# Designing a minibinder for a hemerythrin-like protein

The target is a hemerythrin-like domain-containing protein from Burkholderiales.

Target sequence: MEPDSPEADDAVVMLVAQHRRLEELLRRLTGAEAEDRRREALQEAGDELALHLLAEERVFYPAVAGASTEDVLLESLEEHLALKRLVADLLVMDPADTTFGAKAHVLQEQCEHHHEEEEEHLFPKVVLLLPQAHRLDLGREMLREQGRLRRDGAPREALRGQTDAAEPLRAD

Starting binder sequence: VSKEEIDKAFDKFMEEQHDFWLKNRKELKELEKKGYSPDSPEYLGRWGAIYKVLHRRKEKFKKKYGL

Backbone model:
Amino acid sequence: MEPDSPEADDAVVMLVAQHRRLEELLRRLTGAEAEDRRREALQEAGDELALHLLAEERVFYPAVAGASTEDVLLESLEEHLALKRLVADLLVMDPADTTFGAKAHVLQEQCEHHHEEEEEHLFPKVVLLLPQAHRLDLGREMLREQGRLRRDGAPREALRGQTDAAEPLRAD
Amino acid sequence: VSKEEIDKAFDKFMEEQHDFWLKNRKELKELEKKGYSPDSPEYLGRWGAIYKVLHRRKEKFKKKYGL
């Protein structure tokens, strides 16, 4: 069944690839000791995390929302809030602060947990529920949204205004 | 077959599909350890083989219950 086989521009494939890139960026952040390297690594990781989370919230989650995914999606949105709060805190901290490394490590751990939860529990449902043609369309839409966010500049800064509550789950 | 029986069968079917994914996802993790990215041909080929099995089982379930 060729329509259901993953391809590189499938939304699910793209999201898993973005998870691995984010995990590498967060390893660089937690491994950085110099203030300038911490700042630089945080900005890069924060930008990529913002692009990833916001494409999920604005494009992917609404398109895959339904009775069988609702509970997992609601949990994922709460996990996004936790990640946004950690990034927002780190962005305003002095990189020399004695707690910077600990908070970066918590960000890394929570991000890895969130990615594992999606890959084990959400993405298999999406592949079973959505035909490949729809997943390819979603991949293109996510790329367009991420391109828009990059053009706005400093996408990490968008997260600082989103720390009060989890995004509501929209369907469609 | 009643709607309740179909609903219970669907819940069990989805659980079995998930268990199959978790067991076979380990092969994808082994490819990552070897340096294959999720969008590489080798990774996509193994991922596709897993999904072809999941799809065939989905079609068999649908036929069994007239869905």

All structures and binding effects described here are computed, not measured.

## Step 1: W47Y

W47, in the binder's second helix, rests against target P6, V12, V13 and V16. What happens when it becomes tyrosine?

Result: The variant is predicted to bind worse, so the starting sequence remains the working design. Its position on the target is too uncertain to assign contacts. In this setting, the smaller, more polar ring may cover the hydrophobic patch less well than tryptophan.

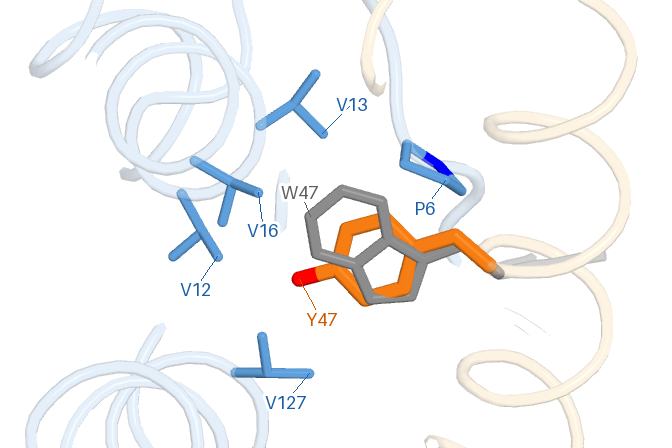
Binder W47Y near target P6, V12, V13, V16 and V127, with the old side chain gray, the new one orange and target residues blue. These views use one predicted model apiece and draw its polar contacts as dashes; the text follows the consensus of the predictions, so the two can differ.

## Step 2: H18N

In the binder's first helix, H18 hydrogen-bonds to the backbone of target E120 and to target H121, which it also lies against. How does asparagine fare here?

Result: Computed binding goes down, and H18 stays. No reliable bound arrangement emerges. Asparagine can form hydrogen bonds, but it is shorter and has no ring, so it probably cannot reach both partners as histidine does.

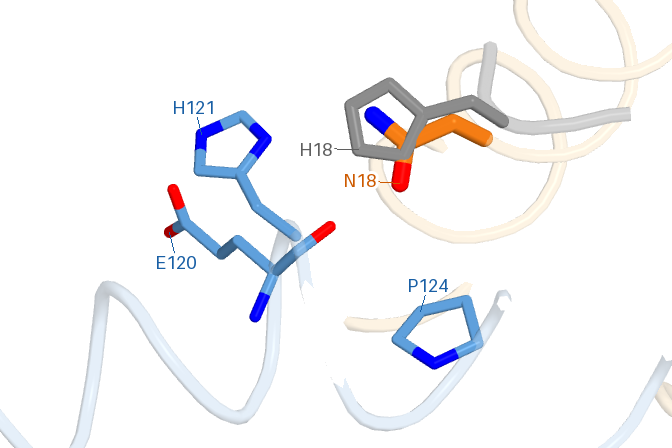
Binder H18N beside target E120, H121 and P124.

## Step 3: L54K

L54, in the binder's second helix, only grazes target L128. What does a lysine do at this position?

Result: This version is predicted to bind far worse and is dropped. Its placement is unclear, and the faint original contact does not explain so large a loss. One possibility is that a charged group is costly to bury beside the target's leucine.

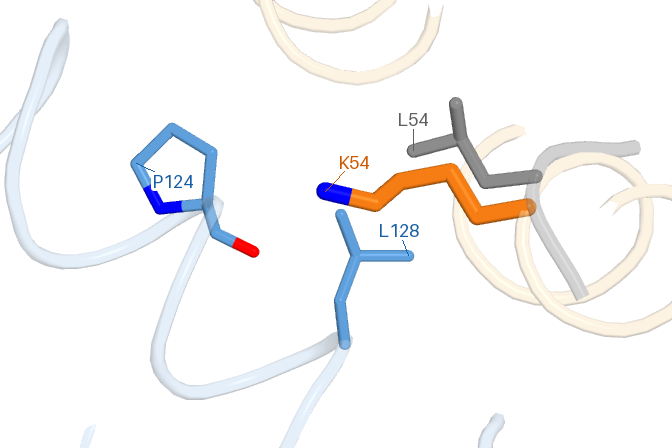
Binder L54K, overlaid on the working design's pose, with target P124 and L128.

## Step 4: W47I

Suppose binder W47, which covers target P6, V12, V13 and V16, becomes isoleucine. How does the prediction respond?

Result: Computed binding goes down sharply, and tryptophan is retained. The new contacts cannot be established. Isoleucine is hydrophobic but compact and branched, which suggests that this patch needs the breadth and reach of a ring as well as a nonpolar surface.

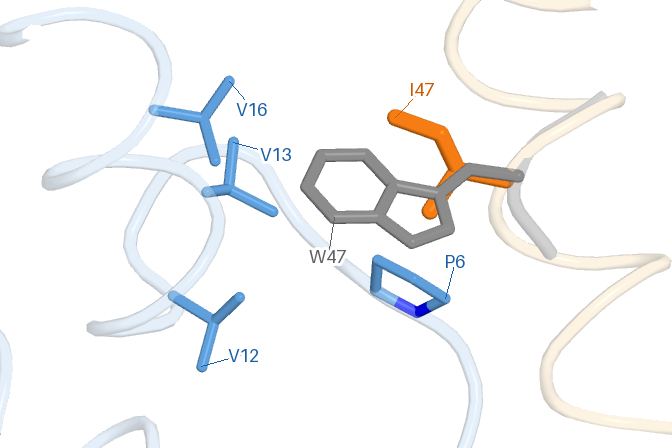
Binder W47I, superimposed on the working design's pose, with target P6, V12, V13 and V16.

## Step 5: E32W

E32, in the binder's first helix, lies against target R20 and forms a salt bridge with it. What follows from putting tryptophan there?

Result: The design is predicted to bind far worse, so E32 stays. It has no well-defined place on the target. An aromatic ring can stack against arginine, but here that apparently cannot make up for losing the opposite charge.

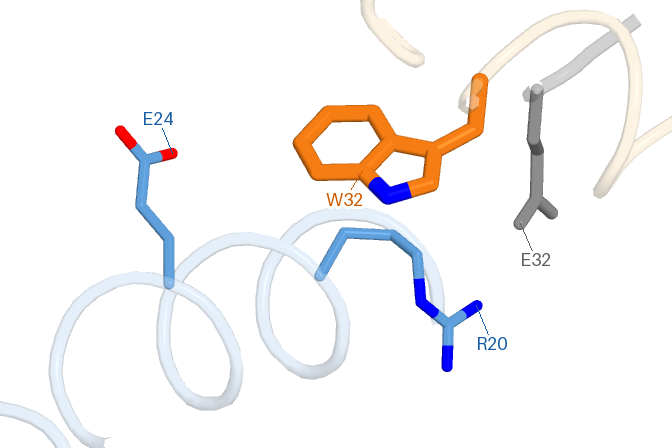
Binder E32W near target R20 and E24.

## Step 6: R25K

R25, in the binder's first helix, forms salt bridges with target E116, E119 and E120, leans on E120, and sits near the like charge of target R20. How does lysine compare?

Result: With lysine, computed binding goes down, and the working design keeps arginine. The modelled complex is too doubtful to interpret. Lysine preserves the charge, but its single amino group probably cannot engage a cluster of glutamates as well as arginine's broad, forked tip.

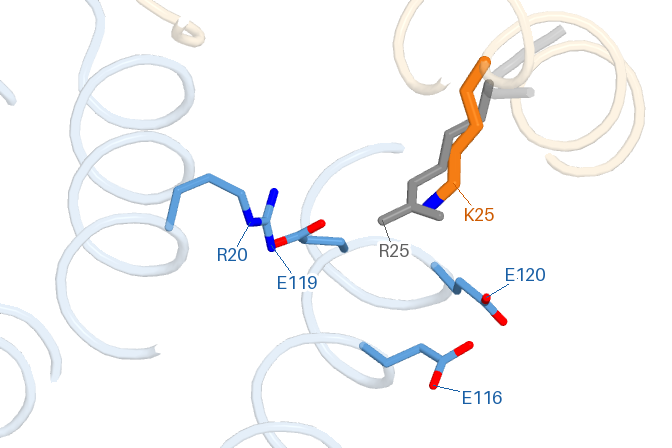
Binder R25K among target R20, E116, E119 and E120.

## Step 7: E32R

Binder E32 touches target R20 and pairs with its charge. What is the effect of substituting arginine?

Result: Computed binding goes far down, and the substitution is discarded. No trustworthy contacts can be read from the model. The likely cause is that an attractive pair becomes two positive side chains facing each other.

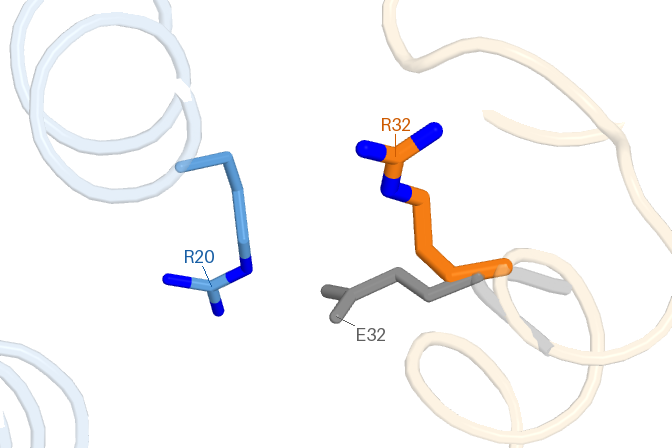
Binder E32R, laid onto the working design's pose, with target R20.

## Step 8: K58A

From the binder's second helix, K58 hydrogen-bonds to the backbone of target L128. What happens with alanine in its place?

Result: The alanine variant is predicted to bind far worse, so K58 remains. How the variant would sit is unresolved. A methyl side chain cannot donate a hydrogen bond, so this edge of the interface plausibly loses an anchor.

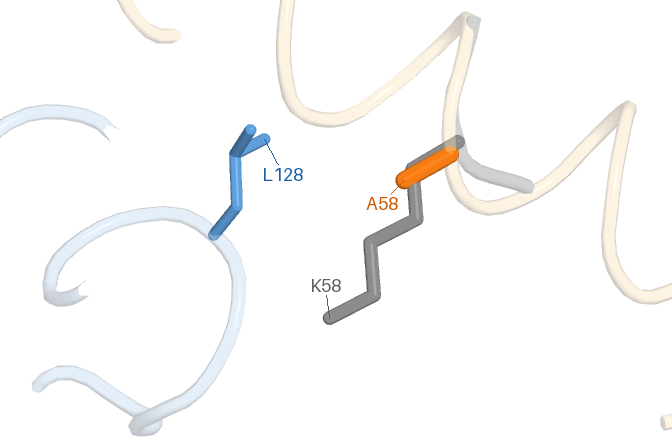
Binder K58A, overlaid on the working design's pose, with target L128.

## Step 9: P38E

P38, in the loop between the binder's helices, nestles against target V16, A17 and R20. How does glutamate fare there?

Result: Computed binding goes down steeply, and proline is kept. The prediction settles on no dependable arrangement. Glutamate could in principle pair with target R20, but losing proline's compact nonpolar ring and its restraint on the loop probably matters more.

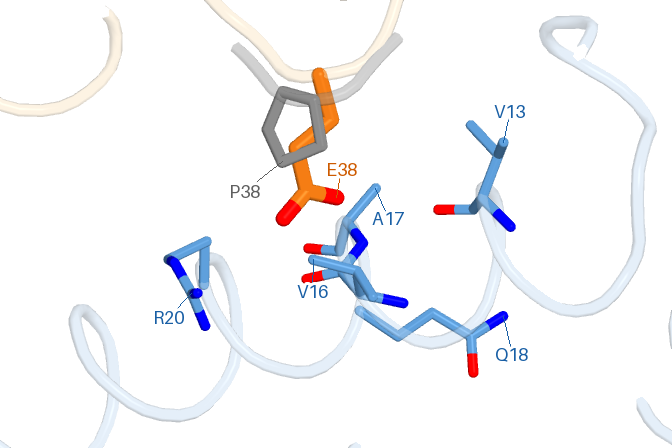
Binder P38E, superimposed on the working design's pose, with target V13, V16, A17, Q18 and R20.

## Step 10: E32M

Binder E32 offers target R20 both a packing surface and a salt bridge. What if it becomes methionine?

Result: This variant is predicted to bind far worse and is set aside. Its contacts are uncertain. Methionine is flexible enough to lie along an arginine, so the result, together with those for tryptophan and arginine, points to the negative charge as the important feature.

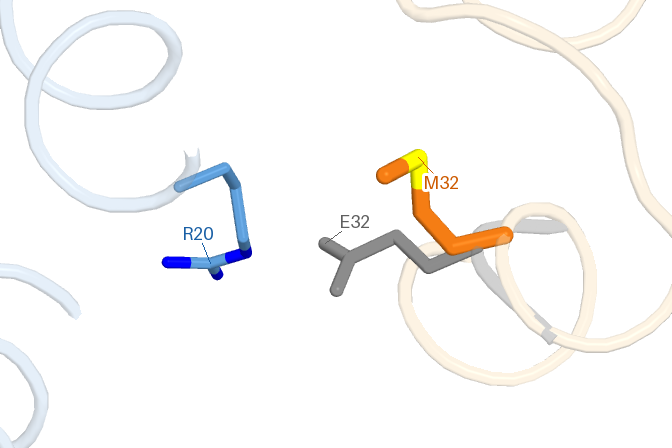
Binder E32M, laid onto the working design's pose, with target R20.

## Step 11: L44V

L44, in the binder's second helix, sits against target P6, A8 and V13. What does a change to valine bring?

Result: Computed binding goes down by a wide margin, and leucine stays. The binder cannot be placed with confidence. Valine has less reach and, because it branches next to the backbone, suits helices less well; either property could contribute.

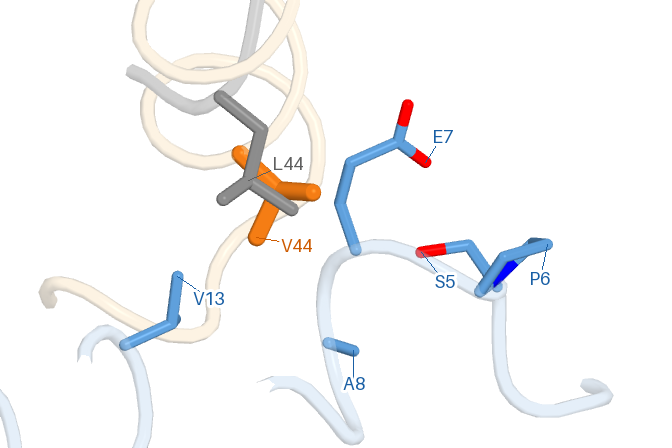
Binder L44V near target S5, P6, E7, A8 and V13.

## Step 12: W47R

The ring of binder W47 meets target P6, V12, V13 and V16. How does the design fare with arginine instead?

Result: It is predicted to bind far worse, leaving the working design unchanged. No credible bound position is found. Arginine is long, but its charged tip is presumably a poor substitute for an aromatic face among proline and valines.

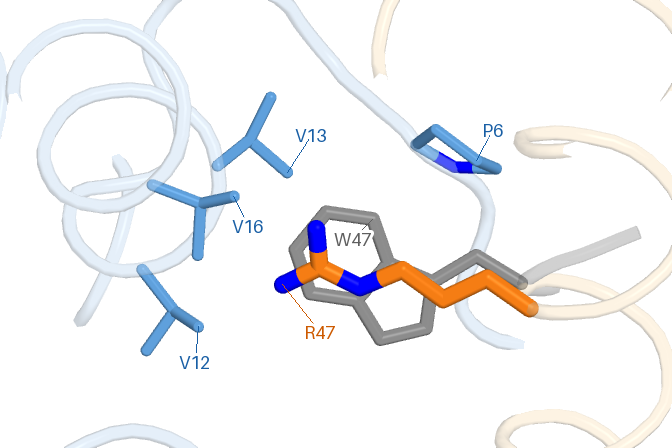
Binder W47R beside target P6, V12, V13 and V16.

## Step 13: Y51S

Y51, in the binder's second helix, rests on target P6 and V127. What happens when serine replaces it?

Result: Computed binding goes up greatly, and Y51S enters the working design. S51 hydrogen-bonds to target R135, and contacts shift elsewhere. Binder F13 now meets target L128, and binder W21 gains packing against target F123 and V127. Meanwhile binder H18 stops packing against target H121, and binder L44 and W47 lose target P6.

The bulky tyrosine may have been obstructing a better fit. If so, the benefit comes from a resettled interface as well as from serine's own hydrogen bond.

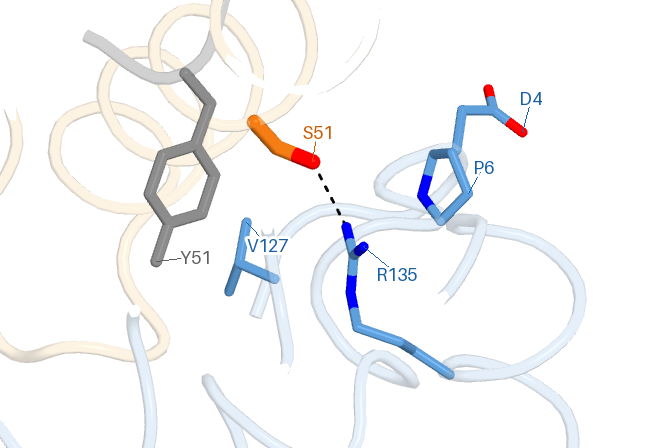
Binder Y51S with target D4, P6, V127 and R135.

## Step 14: K52R

K52, next along the binder's second helix, has no consistent contact with the target. What does arginine do here?

Result: Computed binding is about the same as for the working design, which keeps K52. R52 does form a salt bridge with target E7. That pairing may be too exposed to water to repay the cost of holding two flexible side chains still.

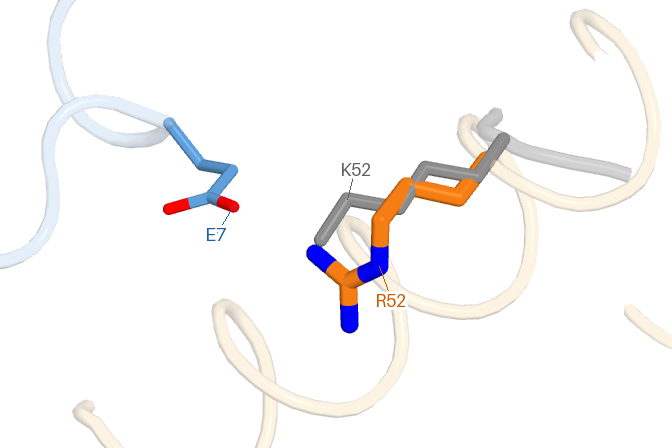
Binder K52R with target E7.

## Step 15: F13N

In the working design, F13 on the binder's first helix lies against target L128. How does asparagine compare?

Result: The variant is predicted to bind far worse, so F13 is retained. N13 makes no lasting target contact, and binder W21 loses its packing against target F123. A new salt bridge between binder K29 and target E116 does not compensate. Phenylalanine probably completes a hydrophobic cover over target L128 that a small polar group cannot supply.

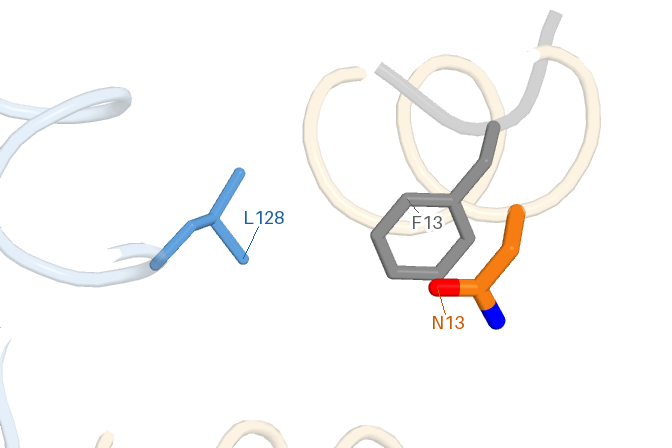
Binder F13N with target L128.

## Step 16: L54V

Binder L54 now packs against both target V127 and L128. What is the effect of valine?

Result: Computed binding goes down, and leucine remains. V54 touches the same target residues, although binder W21 loses contact with target F123. The shorter side chain may fit less snugly. Taken with L54K, this suggests that the position needs both nonpolar character and leucine's shape.

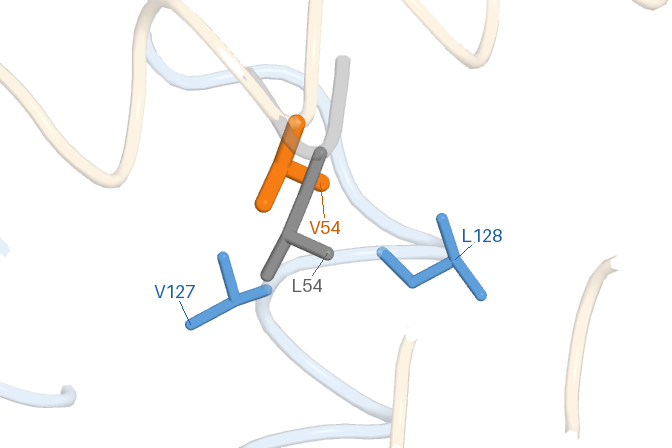
Binder L54V beside target V127 and L128.

## Step 17: F10L

F10, in the binder's first helix, just brushes target S68. What happens when it becomes leucine?

Result: The design is predicted to bind about equally well, and the substitution is not carried forward. L10 has no persistent contact with the target. This position seems peripheral enough that either hydrophobic side chain serves.

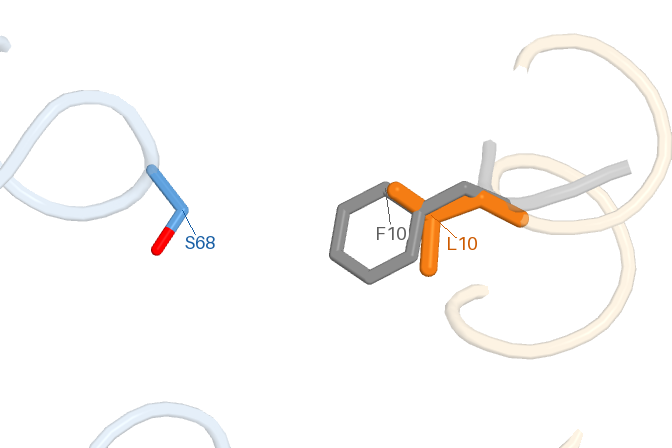
Binder F10L with target S68.

## Step 18: P38L

In the binder's loop, P38 still sits against target V16, A17 and R20. How does leucine fare in its place?

Result: Computed binding goes down heavily, so proline stays. The variant's placement is unreliable. Since both a charged and a hydrophobic replacement do poorly, proline's particular shape or its hold on the loop backbone is probably what counts.

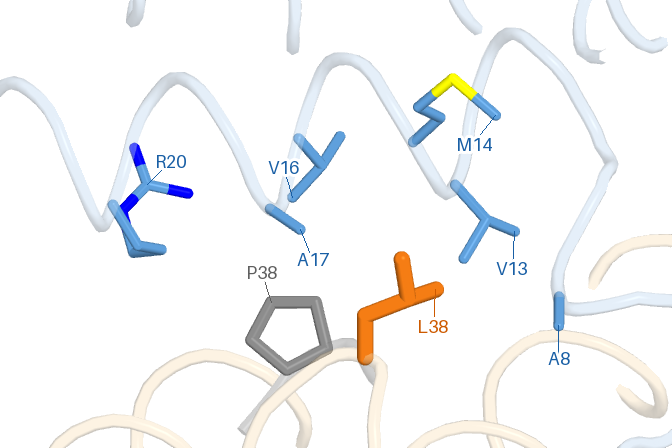
Binder P38L near target A8, V13, M14, V16, A17 and R20.

## Step 19: W47Y

With S51 in the binder, W47 lies against target E7, V12, V13 and V127 and hydrogen-bonds to target D10. What does tyrosine do in this setting?

Result: The variant is predicted to bind better, and W47Y joins the working design. Y47 keeps those contacts, adds packing against target D10, and gains a hydrogen bond to target R135. Its ring plausibly covers the valines while its hydroxyl serves the polar pair.

The same substitution lowers computed binding in step 1, where the only sequence difference is Y51. Serine at that position may give Y47 access to target D10 and R135, so a substitution's value can depend on its neighbours.

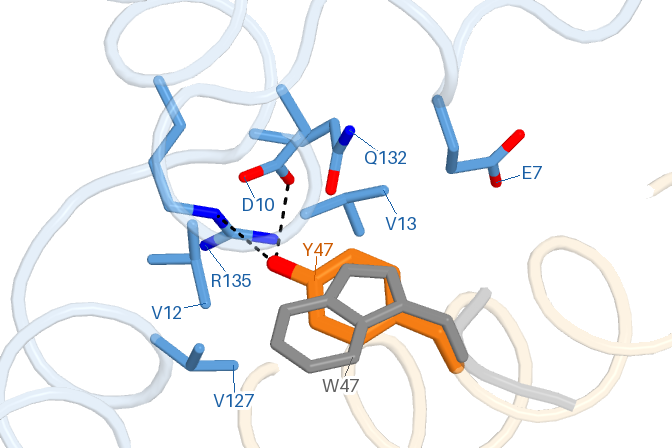
Binder W47Y among target E7, D10, V12, V13, V127, Q132 and R135.

## The final design

The best design overall is Y51S+W47Y, which is predicted to bind far better than the start and has a confidently modelled interface.

Final binder sequence: VSKEEIDKAFDKFMEEQHDFWLKNRKELKELEKKGYSPDSPEYLGRYGAISKVLHRRKEKFKKKYGL

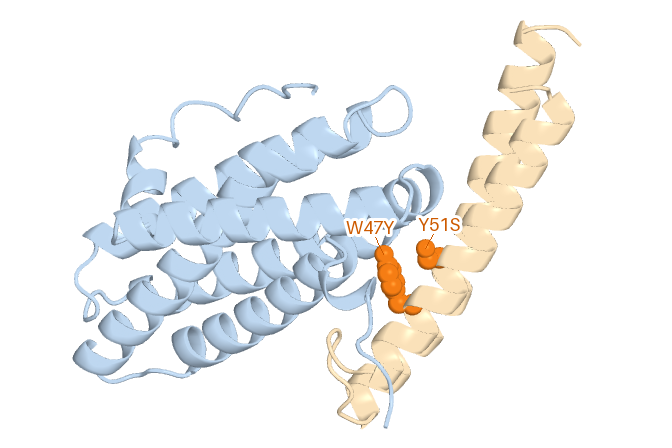
The whole final complex, with the target pale blue, the binder pale orange and the side chains from Y51S+W47Y as orange spheres.

## What this target wants from a binder

The predictions favor well-fitted nonpolar side chains over two target patches. Around target V12, V13 and V16, the binder does best with proline at 38, leucine at 44 and an aromatic ring at 47. Around target V127 and L128, it does best with phenylalanine at 13 and leucine at 54. Binder M14, Q17 and W21 also touch this second patch, but no substitution tests them.

Among polar contacts, the predictions favor binder R25 against target E119 and E120, an acidic E32 opposite target R20, and binder H18 and K58 as hydrogen-bond partners for the target backbone. Near target R135, they favor a small serine at binder position 51, and tyrosine outperforms tryptophan at 47 only with that serine present.

The predictions argue against shortening the packing leucines, replacing the loop proline, putting charges against the hydrophobic patches, or removing the charge that pairs with target R20. An extra salt bridge does not by itself ensure better computed binding.